# Antibody mutations against bacterial translation initiation factor IF-1

Target, IF-1: MAKEVIEVFGEVVETLPNATFRVKLIDKNYPDHTVLAHLSGKMRVNYIKVVPGDVVTLELTPYDLTKGRITFRHKSPEAARAVMEGREAEENAANAVEEESDSSYDSETDAED

Starting Fv, with heavy chain (HC) and light chain (LC) each numbered sequentially: VH: EVQLVESGGGLIQPGGSLRLSCAASGLELGLHIVHWVRQAPGKGLEWVSVLLYFNYTKYADSVKGRFTISRNNSKNTLYLQMNSLRAEDTAIYYCARAEGEFLFSWGQGTLVTVSS VL: DIQMTQSPSSVSASVGDRVTITCRASQGISNYLAWYQQKPGKAPQLLIYAASKLQSGVPPRFSGSGSGTDFTLTITSLQPEDFASYYCQQGYGKGPLTFGGGTKVEIK

A model of the two together, with the target as the first chain:
């Protein structure tokens, strides 16, 4: 990937000047973490408004948990919830495989997980 | 006060495996970037691996494919699984917590000796 | 990978001396450079980050300077506790961290 980016969800908490926002992450690993985010250029040129309470998709890097870029505003809480549930299922499956490969398939005493 | 304590080092034959642990206190490891850095006896420091946010990982070319970095959040412990060990892997292994690009807290190190 | 060339490899000095250690990066690294001190049998400890910022608790006799490719660590009045090995480290970009080869500061 040309730059290492991670997509996560967040709830906008506060609007700031210059299309900048405080966004609380919706992520099981960082449930109370707030980032400073700006709108993507595409959202700015298309005049997408973001207000407190909106659920958005953020891009962050795995190197910095303090800053992000808003790339999408979800149309409704239901639409956001459906996408979030899909992402959570994928993440849980990936974690289960990693734990299994880390500990289990060499171990003959621990054959079930 | 932040403390990092490495363990799990020892003497192992070439081709063997060891798992190093880095137990943390005074910080929640899941909220920090933590590196493994090693130092061969009488030599300088060499970066080994990093666990980034969202469980992203990076490895030095010399260990890629043989070493795996991981974390157990409930135990607040970082691990380095080392497989297919070679004589040149002999070193003191440190875990170190980063703030940005710099290593602000270091553990005391654990010695790994790979020898017949 | 960014190579860090550190010099000298060792220096013999007396208490009160001024000691200068240099580090050269194989490409520009802005100010993404740190200096560490390592006493025998101990882990490294951060002295200076971002080329010139002193870590908490570090005496003002230590200073760092430089940017781009050339960096200097200076100890203006060497004390008995300063006899140790010193390492620079770059943290530029997304590549691996790399360290200089170290400088051992010894009693003359």
């Amino acid at each position: 990937m040309a730059k290492e980016v991670i997509e996560v969800f967040g709830e906008v908490v506060e609007t700031l000047p210059n299309a900048t926002f405080r966004v609380k992450l919706i992520d099981k690993n960082y449930p109370d973490h707030t980032v400073l985010a700006h709108l993507s250029g595409k959202m700015r040129v298309n005049y997408i408004k973001v207000v407190p309470g909106d659920v958005v998709t953020l891009e962050l890097t795995p190197y910095d948990l303090t800053k992000g870029r808003i790339t999408f505003r979800h149309k409704s809480p239901e639409a956001a919830r459906a996408v979030m549930e899909g992402r959570e299922a994928e993440e849980n499956a990936a974690n289960a495989v990693e734990e299994e490969s880390d500990s289990s398939y060499d171990s003959e005493t621990d054959a079930e997980d | 006060e932040v403390q990092l304590v490495e363990s799990g080092g020892g003497l192992i034959q070439p081709g063997g495996s060891l798992r190093l642990s880095c137990a943390a206190s005074g910080l929640e490891l899941g909220l920090h970037i933590v590196h493994w850095v090693r130092q061969a006896p009488g030599k300088g420091l060499e970066w080994v691996s990093v666990l980034l946010y969202f469980n992203y990982t990076k490895y030095a070319d010399s260990v890629k494919g043989r070493f795996t970095i991981s974390r157990n959040n409930s135990k607040n412990t970082l691990y380095l699984q080392m497989n297919s060990l070679r004589a040149e892997d002999t070193a003191i292994y440190y875990c170190a917590r980063a703030e940005g690009e710099f290593l602000f807290s270091w553990g005391q190190g654990t010695l790994v000796t790979v020898s017949s | 990978d960014i190579q860090m060339t550190q010099s000298p490899s060792s220096v013999s000095a007396s208490v009160g001396d001024r000691v200068t250690i240099t580090c050269r990066a194989s490409q520009g690294i802005s100010n993404y450079l740190a200096w560490y001190q390592q006493k025998p049998g101990k882990a490294p400890q951060l002295l200076i980050y971002a080329a010139s910022k002193l870590q908490s608790g570090v005496p003002p006799r230590f200073s760092g300077s430089g940017s781009g490719t050339d960096f200097t660590l200076t100890i203006t009045s060497l004390q008995p506790e300063d006899f140790a090995s010193y390492y620079c480290q770059q943290g530029y970009g997304k590549g691996p961290l790399t360290f200089g080869g170290g400088t051992k500061v010894e009693i003359k």

Every structure and binding outcome here comes from computation rather than experiment.

## Around target Tyr30

In the starting design, our reference, HC Phe54 in CDR-H2 rests against target Ile6, Val8, Asp27, Tyr30 and Leu65, with a backbone hydrogen bond to Tyr30. Does mutating phenylalanine 54 to asparagine weaken binding?

Prediction: Yes, severely. No reliable pose emerges. A small polar amide probably cannot replace a ring on this largely hydrophobic patch.

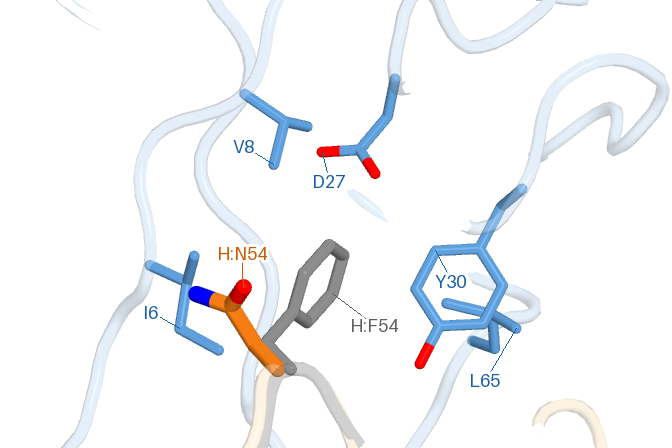
HC phenylalanine 54 to asparagine, overlaid on the reference pose by target Ile6, Val8, Asp27, Tyr30 and Leu65, with the old side chain gray, the new orange and the target blue. The close-ups each come from a single predicted structure, whose polar contacts are dashed; some don't hold up in repeat predictions, and the text doesn't count them.

HC Gly30, in CDR-H1, only grazes target Tyr30. What is the effect of glycine 30 to leucine on binding?

Prediction: Positive. Leucine packs against Tyr30 and makes a backbone hydrogen bond to it, while a shifted pose brings HC Phe54 onto target Leu60. Burying more nonpolar surface likely helps. This variant becomes the reference.

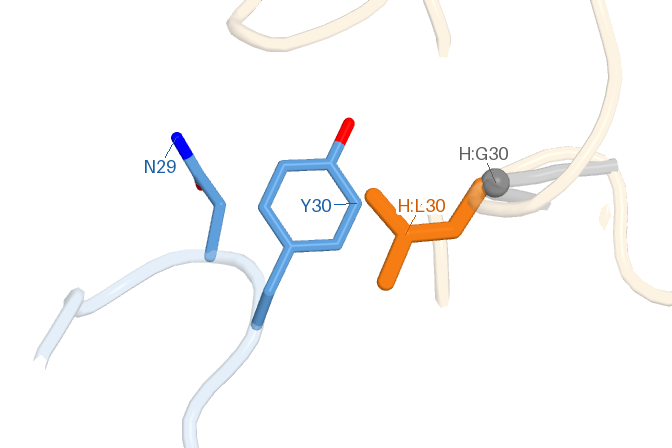
HC glycine 30 to leucine near target Asn29 and Tyr30, with the old binder overlaid on the new pose.

## The target loop from Pro62 to Leu65

HC Tyr53 lies along target Pro62, Tyr63, Asp64 and Leu65, bonding backbone to backbone with Pro62. LC Lys94, in CDR-L3, touches target Tyr63. Predict the consequence for engagement of HC tyrosine 53 to glycine plus LC lysine 94 to histidine.

Prediction: Probably far weaker engagement, with no dependable pose. Losing the ring is a plausible cause, though the mutations are not separated.

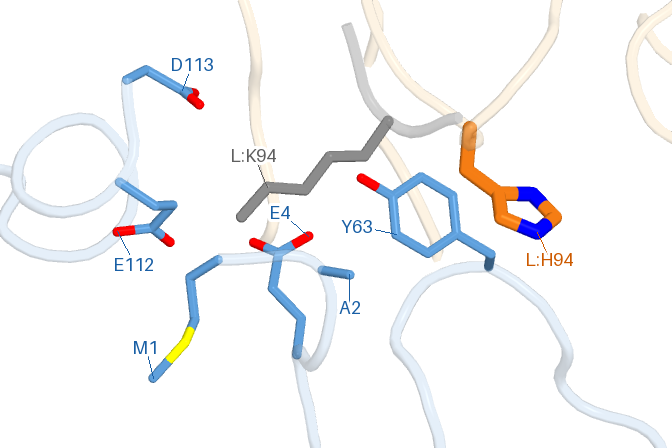
LC lysine 94 to histidine, overlaid on the reference pose near target Glu4 and Tyr63.

HC Leu31 touches target Tyr30, and HC Tyr53 lines the target's Pro62 loop. Say whether leucine 31 to phenylalanine with tyrosine 53 to phenylalanine raises binding.

Prediction: It does. The pose adjusts, and HC Phe31 reaches target His33 and Leu65 as well as Tyr30. HC Phe53 keeps the loop contacts and adds Tyr30. Broader aromatic packing may explain the gain, which belongs to the pair. Both mutations enter the reference.

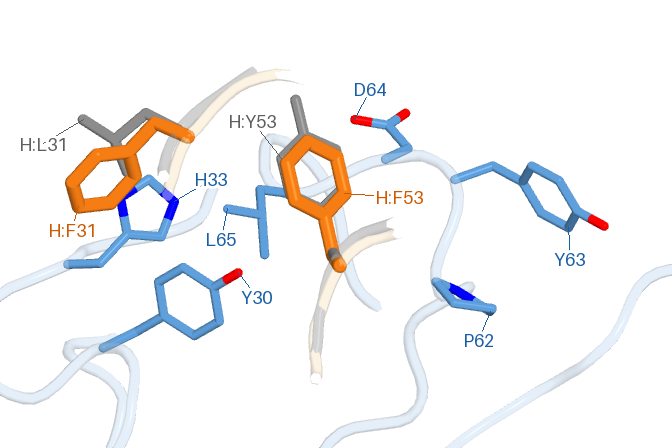
HC leucine 31 to phenylalanine and tyrosine 53 to phenylalanine, with target Tyr30, His33 and Pro62 through Leu65.

HC Ile33 contacts target Tyr63, and HC Leu52 contacts both Pro62 and Tyr63. Does the variant with isoleucine 33 to valine and leucine 52 to glycine lose affinity?

Prediction: No, affinity is roughly preserved. Valine still meets Tyr63, while glycine merely brushes Pro62. In a shifted pose, HC Val50 and Tyr56 reach Tyr63, and Tyr56 hydrogen-bonds to target Glu4. These gains may offset the losses, which include HC Phe31 leaving target His33 and Tyr56 leaving target Ile6. The reference stays.

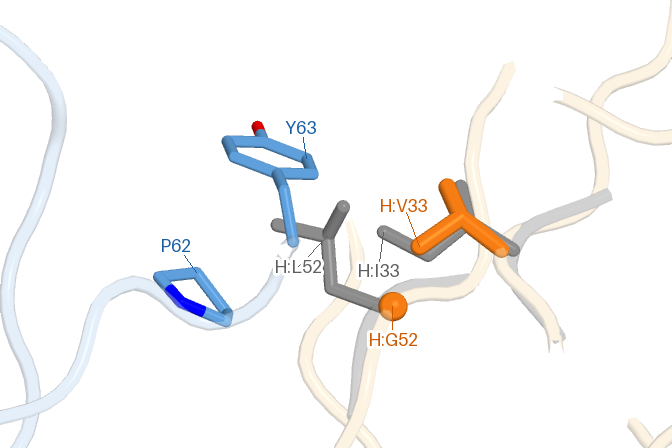
HC isoleucine 33 to valine and leucine 52 to glycine by target Pro62 and Tyr63, with the old binder overlaid on the new pose.

## The Tyr30 patch and the target's N-terminus

HC Phe54 covers target Ile6, Val8, Asp27, Tyr30 and Leu65, and LC Tyr92 touches target Met1. Does HC phenylalanine 54 to valine with LC tyrosine 92 to lysine weaken binding?

Prediction: Yes, greatly. Valine packs only against Ile6, with a backbone hydrogen bond to Tyr30, and lysine finds no lasting partner. The pose moves, and HC Phe31 loses target His33 and Leu65. Valine seems too small for the patch, although the LC mutation may contribute.

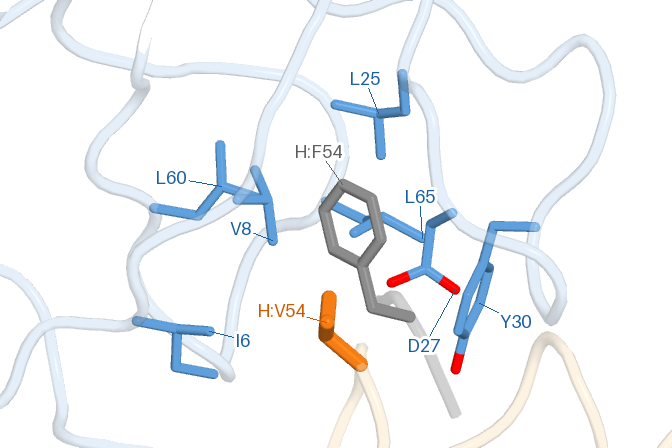
HC phenylalanine 54 to valine among target Ile6, Val8, Asp27, Tyr30 and Leu65.

HC Leu30 packs and hydrogen-bonds with target Tyr30, while LC Lys94 now lies against target Ala2 and Lys3. How does HC leucine 30 to tyrosine plus LC lysine 94 to isoleucine affect binding?

Prediction: Negative, and strongly so. The new tyrosine keeps both interactions and adds packing and a hydrogen bond with target Asn29. Isoleucine meets target Tyr63, and the shifted HC Phe54 loses target Asp27. These contacts do not explain so large a drop.

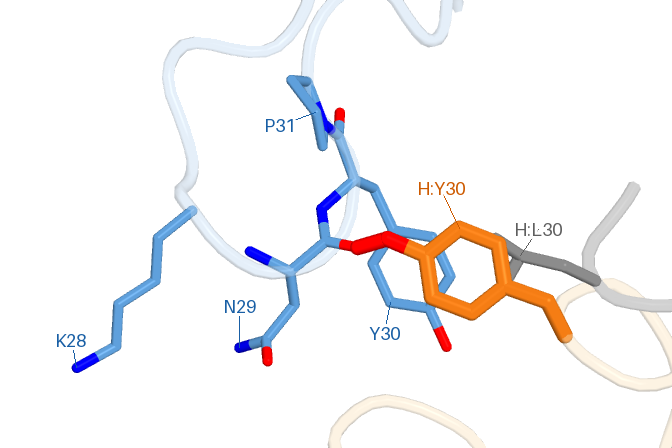
HC leucine 30 to tyrosine beside target Lys28 through Pro31.

## Side chains of CDR-H2 and CDR-H1

HC Leu52 sits against target Pro62 and Tyr63. Predict the consequence of leucine 52 to tryptophan for engagement.

Prediction: Probably much weaker engagement, and the pose is uncertain. Since glycine is tolerated here alongside HC Val33, excess bulk is the likely problem.

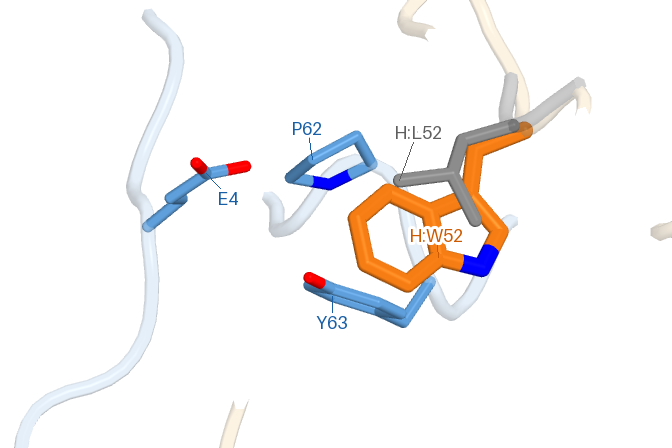
HC leucine 52 to tryptophan, overlaid on the reference pose near target Glu4, Pro62 and Tyr63.

HC Phe53 spans target Tyr30 and Pro62 through Leu65, and HC Lys58 forms a salt bridge with target Glu4. Say whether phenylalanine 53 to glycine with lysine 58 to aspartate raises binding.

Prediction: It doesn't; it lowers it sharply, leaving no trustworthy pose. Glycine removes the ring and aspartate could repel Glu4, so either or both may be responsible.

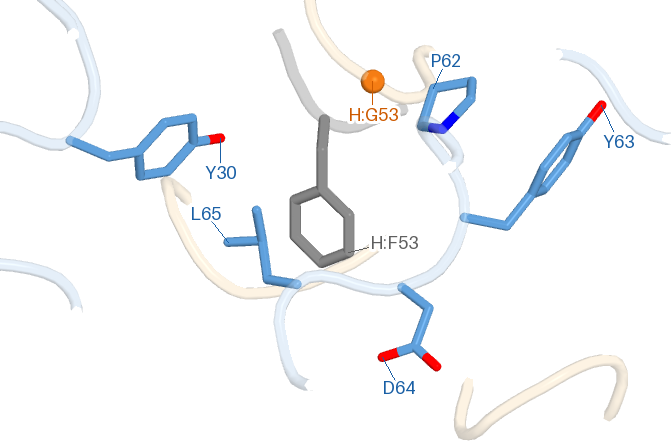
HC phenylalanine 53 to glycine, overlaid on the reference pose by target Tyr30 and Pro62 through Leu65.

Consider HC Lys58, the partner of target Glu4, by itself. Does the lysine 58 to tyrosine variant lose affinity?

Prediction: Yes, much affinity is lost, and the binder cannot be placed with confidence. A neutral ring cannot form the salt bridge, which suggests that positive charge matters here.

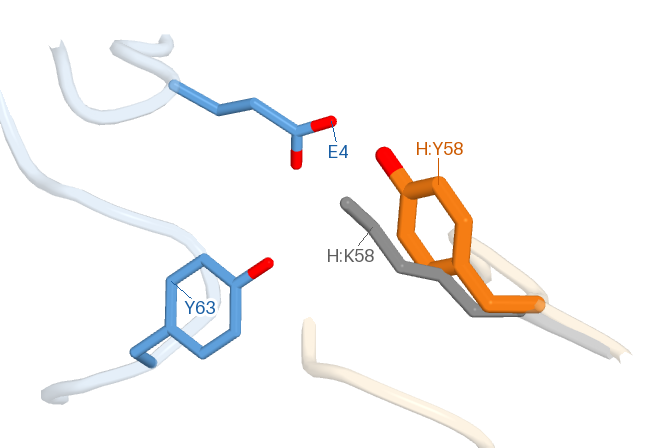
HC lysine 58 to tyrosine, overlaid on the reference pose near target Glu4 and Tyr63.

HC Phe31 nestles against target Tyr30, His33 and Leu65. Does phenylalanine 31 to tyrosine weaken binding?

Prediction: No, binding looks unaffected. Tyrosine keeps the same neighbors, so the ring apparently does the work and the hydroxyl adds little. The reference retains phenylalanine.

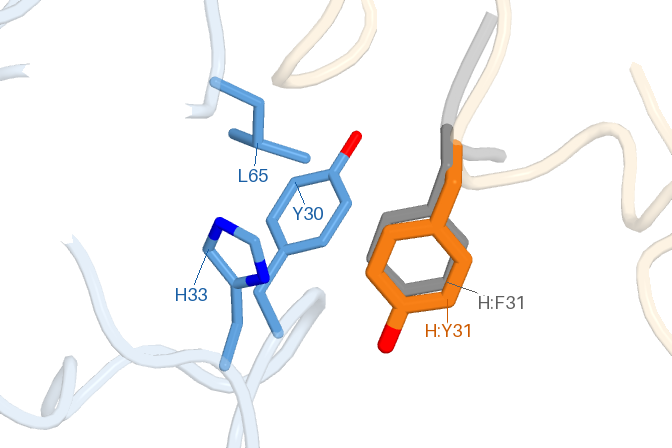
HC phenylalanine 31 to tyrosine with target Tyr30, His33 and Leu65.

HC Phe53 packs on target Tyr30 and the Pro62 loop, which includes the acidic Asp64. What does phenylalanine 53 to arginine do to binding?

Prediction: Negative, by a wide margin. No convincing pose is found. Despite the nearby acid, this site seems to need a flat, nonpolar surface more than a charge.

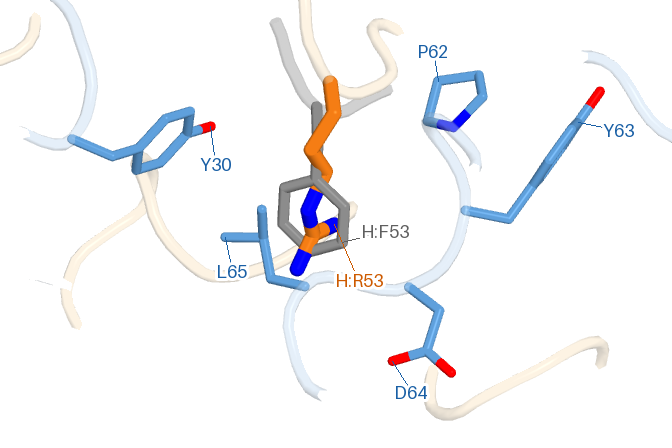
HC phenylalanine 53 to arginine, overlaid on the reference pose by target Tyr30 and Pro62 through Leu65.

## Around target Glu4, Pro62 and Tyr63

HC Tyr56 touches target Ile6 and Pro62, whereas LC Gly95 makes no consistent contact. Predict the consequence for engagement of HC tyrosine 56 to arginine plus LC glycine 95 to valine.

Prediction: Probably stronger engagement. Arginine keeps both contacts and adds a salt bridge to target Glu4. The pose shifts, with LC Val95 and Lys94 both meeting target Tyr63. Charge pairing, added packing or both could account for the gain. This variant becomes the reference.

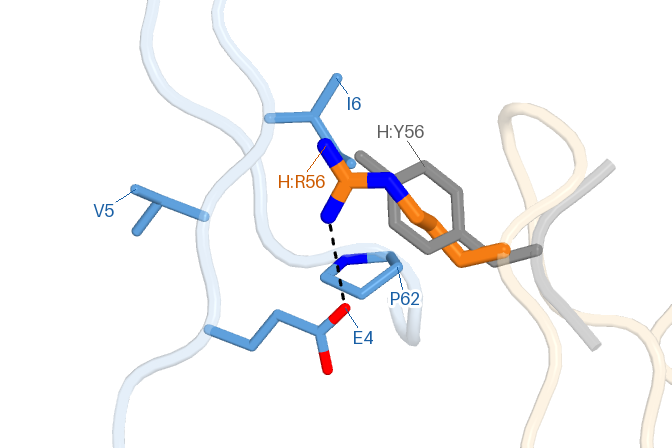
HC tyrosine 56 to arginine with target Glu4, Val5, Ile6 and Pro62.

HC Leu52 contacts target Pro62 and Tyr63, and HC Phe53 runs along Pro62 through Leu65. Say whether leucine 52 to methionine with phenylalanine 53 to leucine raises binding.

Prediction: It doesn't; it lowers it substantially. Both positions keep their partners, and the backbone bond to Pro62 survives, so the contacts offer no explanation. Leucine may fit less closely than a ring, but methionine could share the blame.

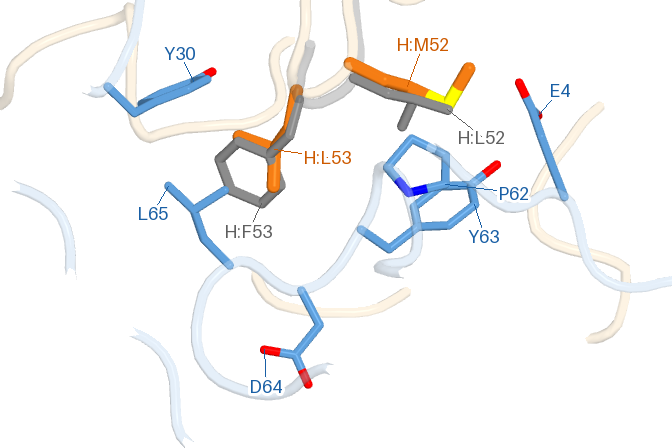
HC leucine 52 to methionine and phenylalanine 53 to leucine near target Glu4, Tyr30 and Pro62 through Leu65.

HC Arg56 pairs with target Glu4 and packs against Ile6 and Pro62. Does the arginine 56 to lysine variant lose affinity?

Prediction: No, affinity is about the same. In a shifted pose, lysine keeps the packing but not the salt bridge, so that bridge appears dispensable. The reference retains arginine.

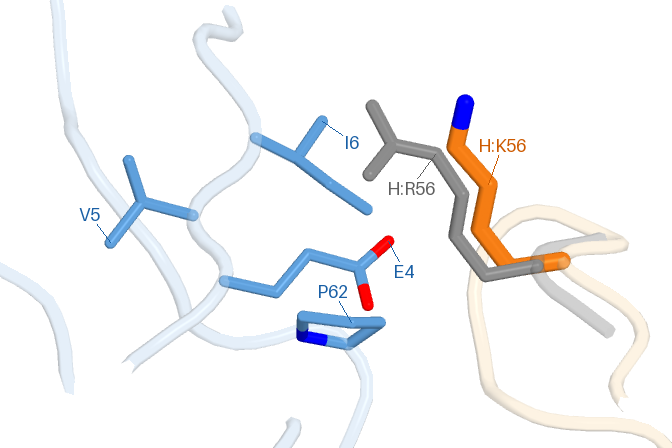
HC arginine 56 to lysine with target Glu4, Val5, Ile6 and Pro62.

## The whole interface

The best design carries HC Leu30, Phe31, Phe53 and Arg56 with LC Val95. It has a confidently modeled interface and is predicted to bind far better than the start.

Its sequence: VH: EVQLVESGGGLIQPGGSLRLSCAASGLELLFHIVHWVRQAPGKGLEWVSVLLFFNRTKYADSVKGRFTISRNNSKNTLYLQMNSLRAEDTAIYYCARAEGEFLFSWGQGTLVTVSS VL: DIQMTQSPSSVSASVGDRVTITCRASQGISNYLAWYQQKPGKAPQLLIYAASKLQSGVPPRFSGSGSGTDFTLTITSLQPEDFASYYCQQGYGKVPLTFGGGTKVEIK

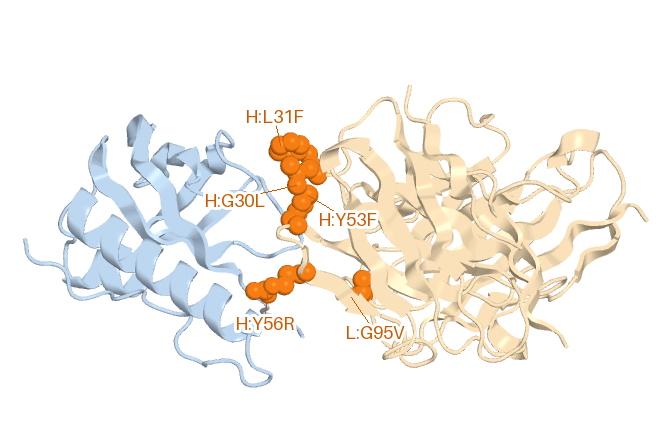
The final complex, with the target pale blue, the binder pale orange and side chains that differ from the start as orange spheres.

The predictions favor aromatic packing in CDR-H2: phenylalanine at HC 54 over target Ile6, Val8, Tyr30 and Leu65, and phenylalanine or tyrosine at HC 53 along the target's Pro62 loop. Around target Tyr30, they favor leucine at HC 30 and either phenylalanine or tyrosine at HC 31. Target Glu4 appears to want lysine at HC 58, while HC 56 accepts arginine or lysine. Modest hydrophobic side chains at HC 33, HC 52 and LC 95 suit target Tyr63.

The same predictions argue against giving up the ring at HC 53 or 54, placing tryptophan at HC 52, or removing the positive charge at HC 58.